Interviewer: The binder covers a patch of strands and loops on the sugar 3,4-ketoisomerase QdtA cupin domain-containing protein from the Parcubacteria group.

The target sequence is: MITGVLKLVNEDTRRTINEFNSTEGDFSVQQLDIKVSELPLGRHAHALKTETWVIEKGEGSALVAKVDKNGKLVEKPRKIDLLDGSILHLSQFEGHTLYFIPGSQAIHFSSKPFDYKKPDFVPCPELVKENFPELFE

The starting minibinder, our first baseline, is: QNDPNFKLKLLVTVDKDGNLSIEVLEASEEAAEELAEVSDKDIILWLRAQGYAERIGPGGSEPVELTKDEFEEAVSNWP

The predicted pose of the binder on its target:
């Protein structure tokens, strides 16, 4: 059994992040409070970890596409609508960028501890709404 | 897309314990305004993901220029 408390690890004018990072249990939890609109969150995939997003409160979208080892899209992205209670599970090499309205609150569960020295990020720079406007009306 | 008027040049330092820090060497007006809104931690995590800690090595420093696209990636990359 593992127990802990979320602690503030990052905050700026755009959002806050509170985190519990468990190396013993091989997981991490991050809780986000979104302060601004049109903040892209992600623009990447993960090579090693899986993730589950839970939308506690709010409204948003996830732009999702499978990518290769270099973060290049291997399919056309799709847009997933996110509302109160929405669940989004992401496997390895599923590129994702999430957008929320201000006041949204989300929790992010990872299958691995967050490594601040060597983060498990595979960049997906083209995975932004500006490159797929047809998906956003 | 990259904006030729966007300029951001950072001095990236790795201390003897492997911790990264950044210092602004040059910044256009747009880059400076956006930097004021964001945590350095986001940029540091992006630099680590790009391998800069290993490339520079403990006790070293290196100038790094970011394009607008790279900067936007860095500030969106966490979580």
């Amino acid at each position: 059994m593992i127990t802990g408390v979320l602690k503030l690890v990052n905050e700026d004018t755009r959002r806050t992040i509170n985190e519990f990072n468990s190396t013993e249990g091989d997981f991490s939890v991050q809780q986000l409070d979104i302060k601004v609109s049109e903040l892209p969150l992600g623009r990447h995939a993960h090579a090693l970890k899986t993730e589950t997003w839970v939308i506690e409160k709010g409204e948003g979208s996830a732009l999702v596409a499978k990518v290769d080892k270099n973060g290049k899209l291997v399919e056309k992205p799709r847009k997933i609508d996110l509302l109160d209670g929405s669940i989004l599970h992401l496997s390895q090499f599923e590129g994702h960028t999430l957008y929320f309205i201000p006041g949204s609150q989300a929790i992010h569960f990872s299958s691995k501890p967050f490594d601040y020295k060597k983060p498990d990020f595979v960049p997906c720079p083209e995975l932004v709404k500006e490159n797929f406007p047809e998906l956003f009306e | 897309q990259n904006d030729p008027n966007f300029k951001l040049k950072l001095l990236v330092t790795v201390d003897k314990d492997g911790n990264l820090s950044i210092e602004v060497l040059e910044a256009s007006e747009e880059a400076a305004e956006e930097l004021a809104e964001v945590s350095d931690k986001d940029i540091i995590l992006w630099l680590r993901a790009q391998g800069y800690a290993e490339r520079i090595g403990p006790g070293g420093s290196e100038p790094v220029e970011l394009t607008k696209d790279e900067f936007e990636e860095a500030v969106s990359n966490w979580p």

How do they meet?

Designer: The binder's second helix and the residues just before it lie against the target's Val9 to Arg15 stretch and Phe114 to Phe121 loop. Its fourth helix meets target Pro40 to His44, and its tail, Trp78 and Pro79, reaches the strands. All structures and outcomes here are computed predictions, not measurements.

Interviewer: If you put E37Q, L45F, E72D and P79A into the binder, what do you anticipate?

Designer: Essentially no change in predicted binding, so the baseline stays. Binder Phe45 keeps leucine's partners. Binder Ala79 gives up target Leu32, His108 and a hydrogen bond to His44, but retains Trp53 and adds Leu41.

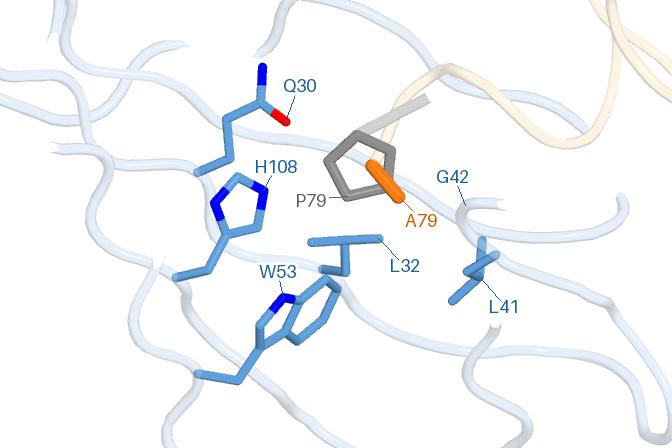
P79A is shown near target Leu32, Leu41, Trp53 and His108, with the old side chain gray, the new one orange and target residues blue. Only one of the repeated predictions is pictured each time, with dashes for its possible hydrogen bonds; the text follows the consensus of the predictions, so the two can differ.

Interviewer: With V38T, D42E, R48I and D69Q, is the complex more or less stable?

Designer: Far less stable, by prediction. The binder cannot be placed reliably, so there are no new contacts to explain the loss. In the baseline, its Val38 and Asp42 both engage target Arg14.

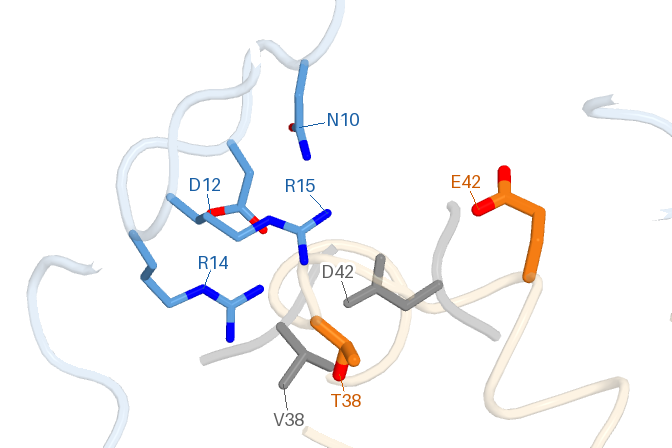
D42E and V38T are shown with target Asn10, Asp12, Arg14 and Arg15.

Interviewer: Which binds more tightly, the baseline or a design with V38A, R48H, E73K and V75S?

Designer: The baseline is predicted to. The smaller binder Ala38 only grazes target Arg14, and binder Glu37 loses part of its hold on target Thr13. That loosening may matter, though no edit is isolated.

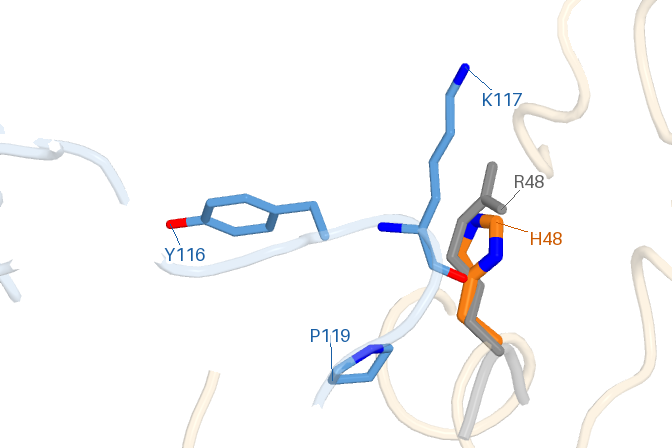
R48H is shown with target Tyr116, Lys117 and Pro119.

Interviewer: Suppose L45I is present. Is this a poorer binder?

Designer: No, it is predicted to be about as good, and the baseline stays. Isoleucine, equally large and nonpolar, rests against the same target residues: Phe114, Tyr116, Pro119 and Phe121.

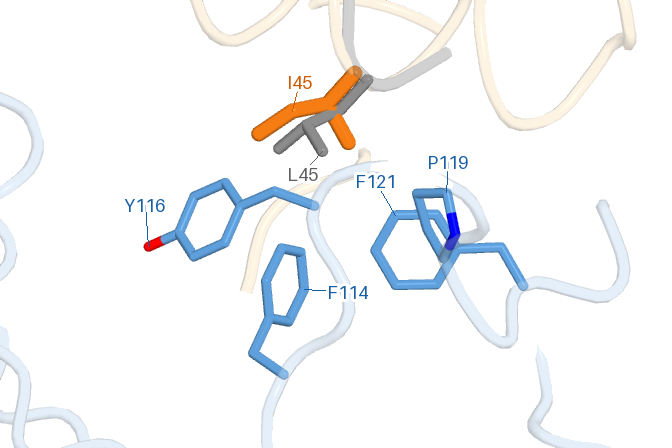
L45I is shown with target Phe114, Tyr116, Pro119 and Phe121.

Interviewer: What do you expect from E37D, D42S, Q50L and S76T?

Designer: Much the same predicted binding, so none is kept. Binder Ser42 loses the salt bridges to target Arg14 and Arg15, but hydrogen-bonds to Arg15 and removes a negative charge beside target Asp12, which may compensate. Binder Thr76 preserves the backbone hydrogen bond with target Gly42.

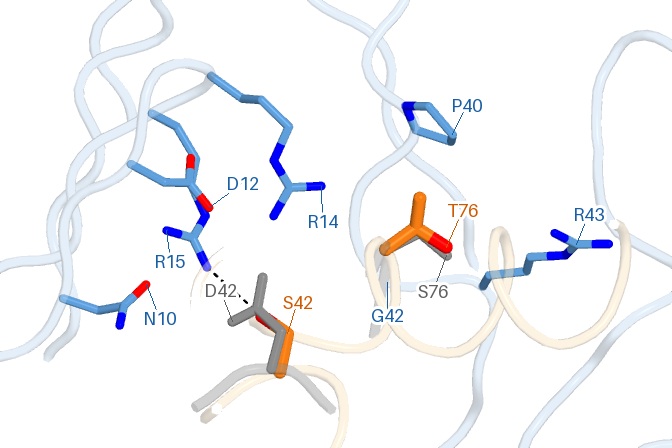
S76T and D42S are shown with target Asp12, Arg14, Arg15, Pro40 and Gly42.

Interviewer: Do E37K, L45I, A49V and N77L make the complex more or less stable?

Designer: Far more stable in the prediction, and all four enter the baseline. Binder Val49 settles against target Pro119, Phe121 and Pro123, where alanine hardly reaches. Binder Leu77 trades a side-chain hydrogen bond to target His44 for packing against it, and binder Lys37 gains a backbone-to-backbone bond with target Thr13. Fuller nonpolar cover of those rings plausibly helps, but the credit belongs to the group.

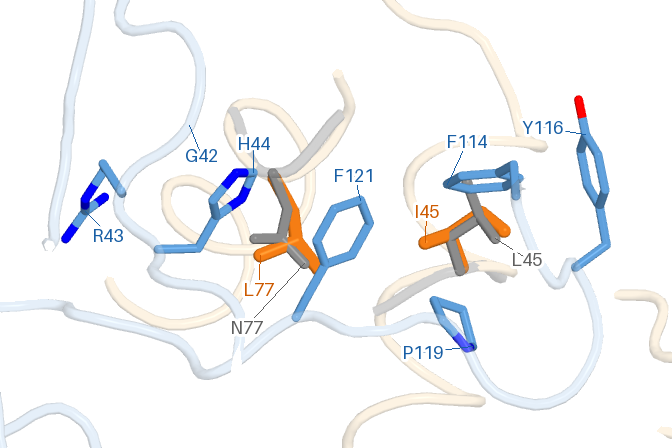
L45I and N77L are shown with target His44, Phe114, Tyr116, Pro119 and Phe121.

Interviewer: Compare Q50M with that baseline. Which binds more tightly?

Designer: Neither, as modelled, so glutamine stays. Binder Gln50 only brushes target Pro123, and methionine finds no lasting contact.

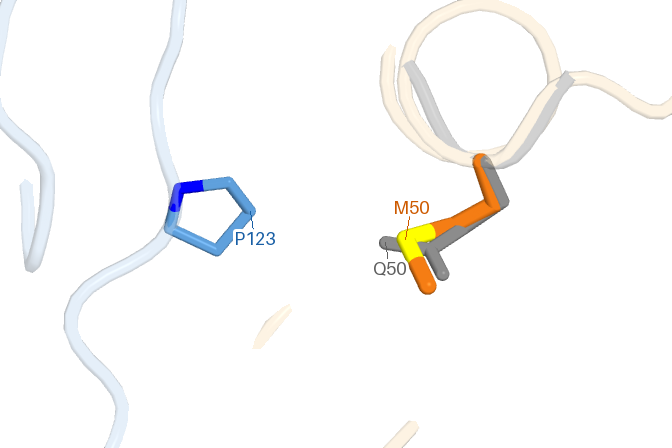
Q50M is shown with target Pro123.

Interviewer: Would S76K make it a poorer binder?

Designer: Yes, a far poorer one by prediction. Binder Lys76 still lies against target Pro40 and Arg43, but brings a positive charge close to that arginine and loses the backbone hydrogen bond with target Gly42. Repulsion and the missing bond are likely causes.

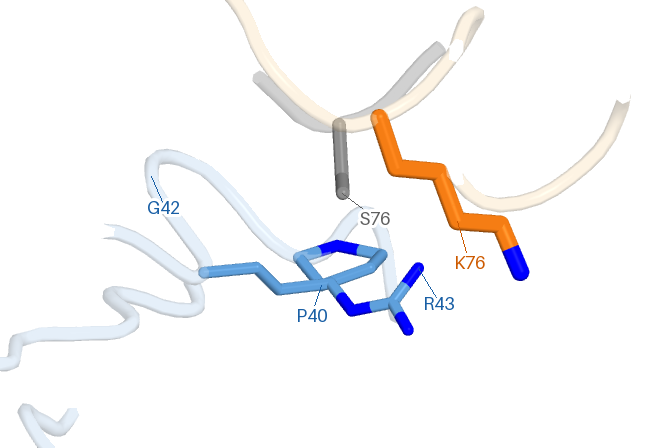
S76K is shown with target Pro40, Gly42 and Arg43.

Interviewer: What outcome do you anticipate for E73L?

Designer: An improvement in predicted binding, making this the new baseline. Binder Leu73 extends glutamate's contact with target Pro123 to Arg43 and Pro125. Leucine probably suits the proline rings and arginine's hydrocarbon stem, even though binder Arg48 loses its hydrogen bond to target Tyr116.

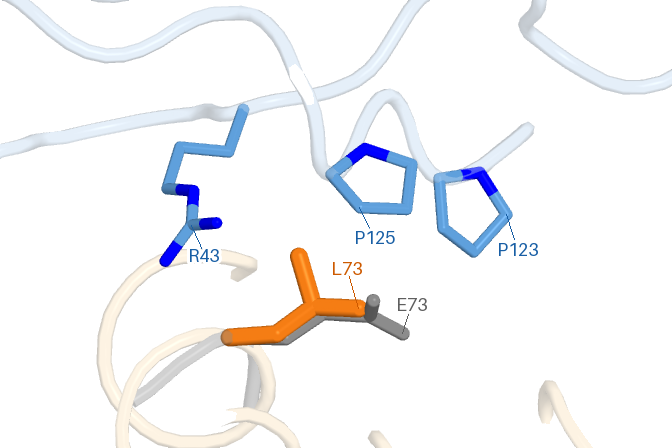
E73L is shown with target Arg43, Pro123 and Pro125.

Interviewer: If R48N goes in, is the complex more or less stable?

Designer: About equally stable, as computed, so arginine stays. Binder Asn48 keeps target Lys117, drops Pro119 and hydrogen-bonds to the Tyr116 backbone, apparently an even trade.

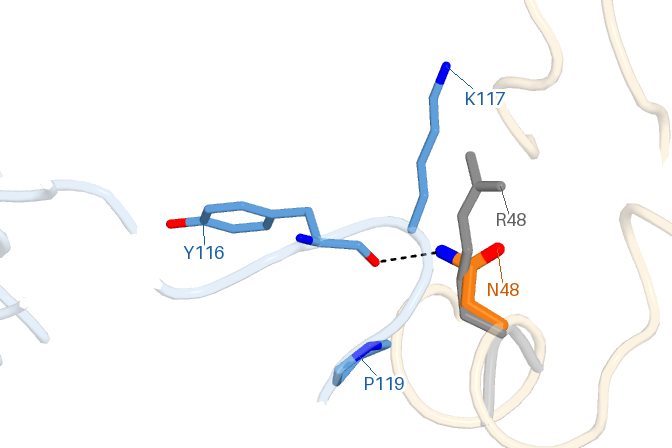
R48N is shown with target Tyr116, Lys117 and Pro119.

Interviewer: Which holds the target more tightly, the baseline or a design with K37N, D42G, R48E and L77F?

Designer: The baseline, by a wide predicted margin. Binder Gly42 loses aspartate's links to target Asn10, Arg14 and Arg15, without the hydrogen bond serine offers. The bulkier binder Phe77 adds target Phe121, while binder Leu73 leaves target Pro123. Either change could contribute.

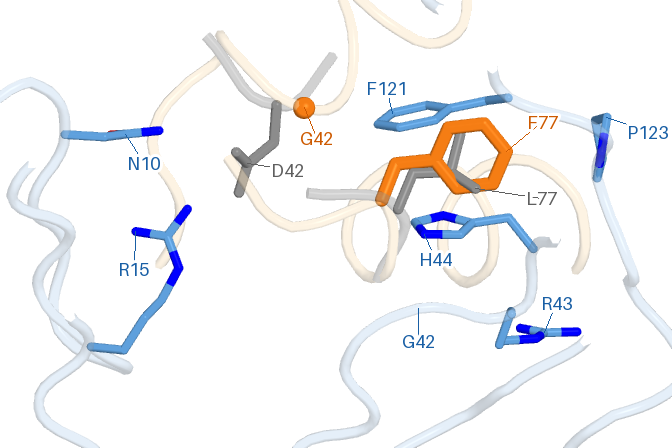
L77F and D42G are shown with target Asn10, Arg15, His44, Phe121 and Pro123.

Interviewer: Suppose V38M, V49A, E72L and S76A are present. Does binding suffer?

Designer: Yes, predicted binding falls sharply. Binder Ala49 no longer reaches target Phe121 or Pro123, and binder Leu77 loses its backbone hydrogen bond to target His44. The other edited positions keep their partners, which points to V49A without proving it.

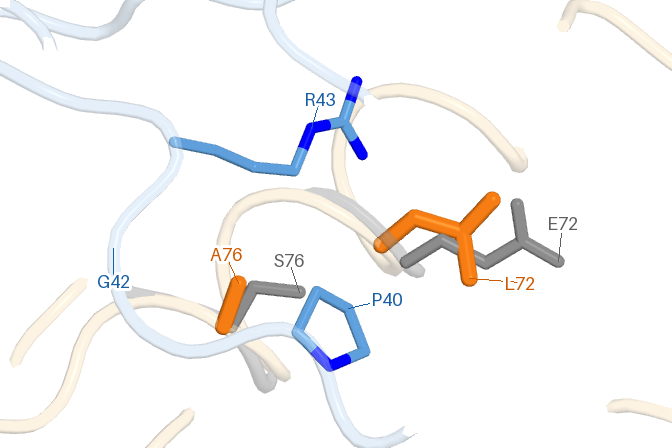
S76A and E72L are shown with target Pro40, Gly42 and Arg43.

Interviewer: What would you expect with K41N, I45V, L73Y and S76T?

Designer: A large decline in predicted binding. Binder Asn41 loses contact with target Asn10, and binder Thr76 with target Arg43. Yet binder Val45 and Tyr73 keep their partners, and the tyrosine adds a hydrogen bond, so the contacts don't explain a drop this large.

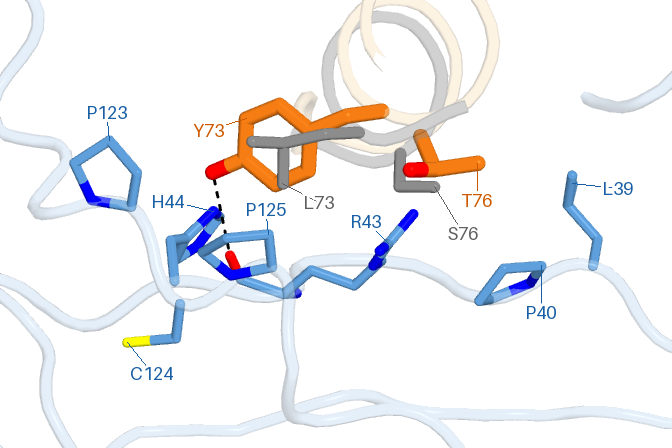
L73Y and S76T are shown with target Pro40, Arg43, Pro123 and Pro125.

Interviewer: With V38S, S39T, S76T and W78K, does the complex gain or lose stability?

Designer: It is predicted to lose a great deal, and no dependable binding arrangement emerges. The baseline's Trp78 nestles among target Val9, Asn10, Ile17, Phe114 and Tyr116. A charged lysine probably fits that largely nonpolar pocket badly, though three other edits accompany it.

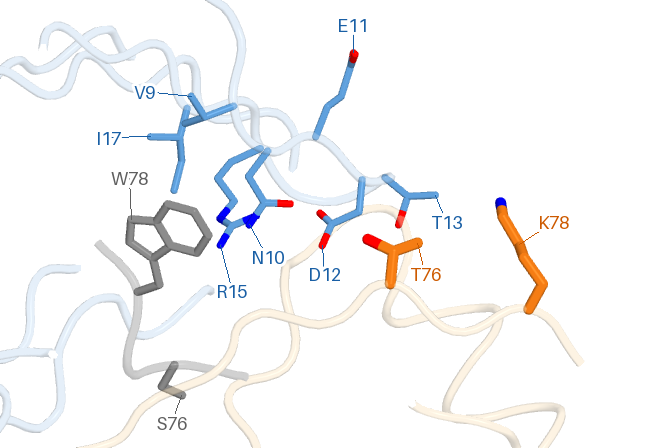
W78K and S76T are shown with target Val9, Asn10, Arg15 and Ile17, the variant laid onto the earlier design's pose.

Interviewer: Compare a design carrying K37L, E72Q, S76P and P79K with the baseline. Which binds more tightly?

Designer: The baseline is predicted to, by far. Binder Lys79 loses proline's contacts with target Leu32, Leu41 and His44, and sits near the like charge of target Lys49. That may be costly. Binder Pro76 could also strain its helix, although its bond with target Gly42 survives.

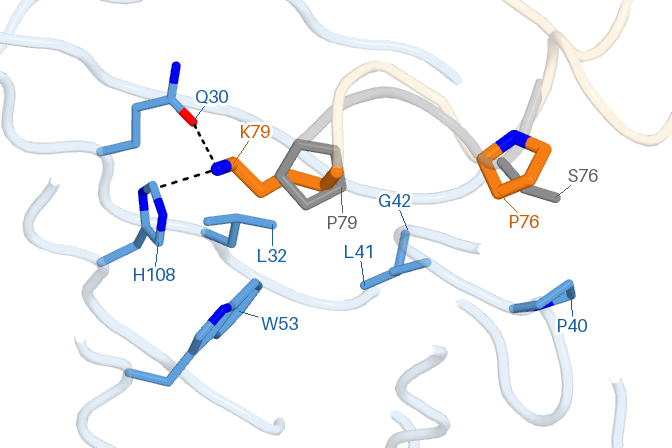
P79K and S76P are shown with target Leu32, Leu41, Gly42, Trp53 and His108.

Interviewer: Would K37L, V49A, L73E and P79V give a poorer binder?

Designer: Yes, much poorer, as modelled. Binder positions 49 and 73 revert to their starting residues and retain only target Pro119 and Pro123, respectively. Binder Val79 leaves proline's site by target Trp53 for Phe114. These losses probably add up.

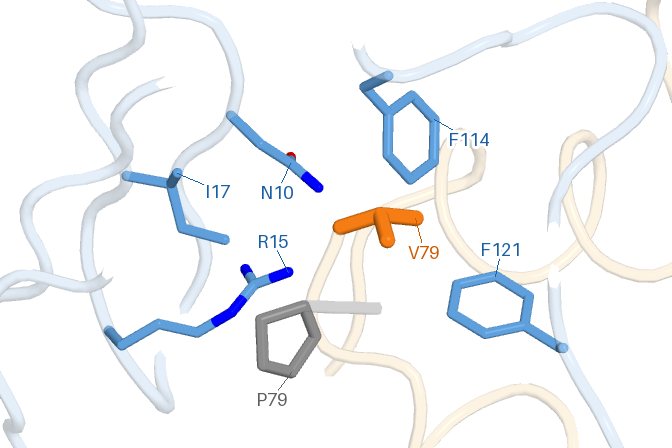
P79V is shown with target Asn10, Arg15, Ile17, Phe114 and Phe121, the old binder laid onto the new pose.

Interviewer: What do you anticipate from K41F, V49Y, Q50H and S76M?

Designer: A steep decline in predicted binding. Binder Phe41 lacks lysine's hydrogen bond to the target's Val9 backbone, and binder Asp42 loses its bond to target Asn10. Binder Tyr49 and Met76 keep their partners but add bulk, so the cause remains uncertain.

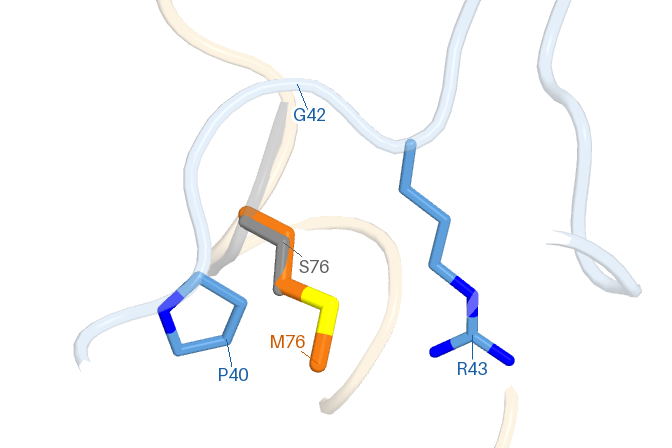
S76M is shown with target Pro40, Gly42 and Arg43.

Interviewer: Which design is best overall?

Designer: The one carrying E37K, L45I, A49V, E73L and N77L. It is predicted to bind far better than the start, with a confidently modelled interface.

Its sequence is: QNDPNFKLKLLVTVDKDGNLSIEVLEASEEAAEELAKVSDKDIIIWLRVQGYAERIGPGGSEPVELTKDEFELAVSLWP

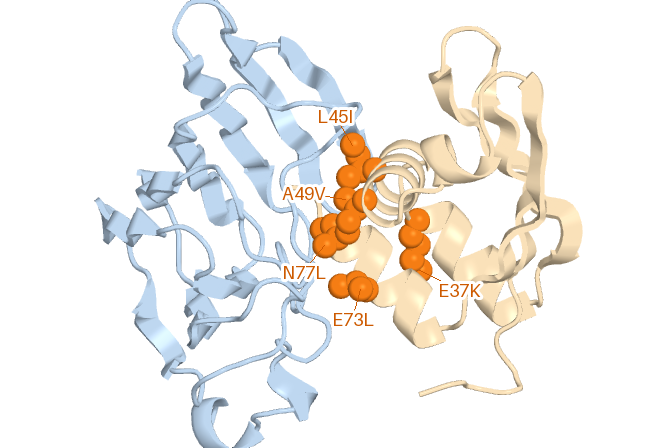
The whole final complex is shown with the target pale blue, the binder pale orange and side chains that differ from the start as orange spheres.

Interviewer: What does this target want from a binder?

Designer: The predictions favor medium-sized nonpolar side chains over target His44, Pro119, Phe121, Pro123 and Pro125. Binder Leu73 has direct support, while Val49 and Leu77 are supported as part of a group. Binder position 45 accepts leucine or isoleucine, and 48 and 50 each tolerate a substitution.

They also favor a small residue at binder position 76 that preserves the backbone bond with target Gly42. On weaker evidence from combined edits, they favor keeping binder Trp78 in its pocket, proline or alanine at 79, and hydrogen-bonding side chains at 41 and 42. They argue most clearly against lysine at binder position 76, beside target Arg43, and more tentatively against lysine in the tail, glycine at 42 or shrinking Val49.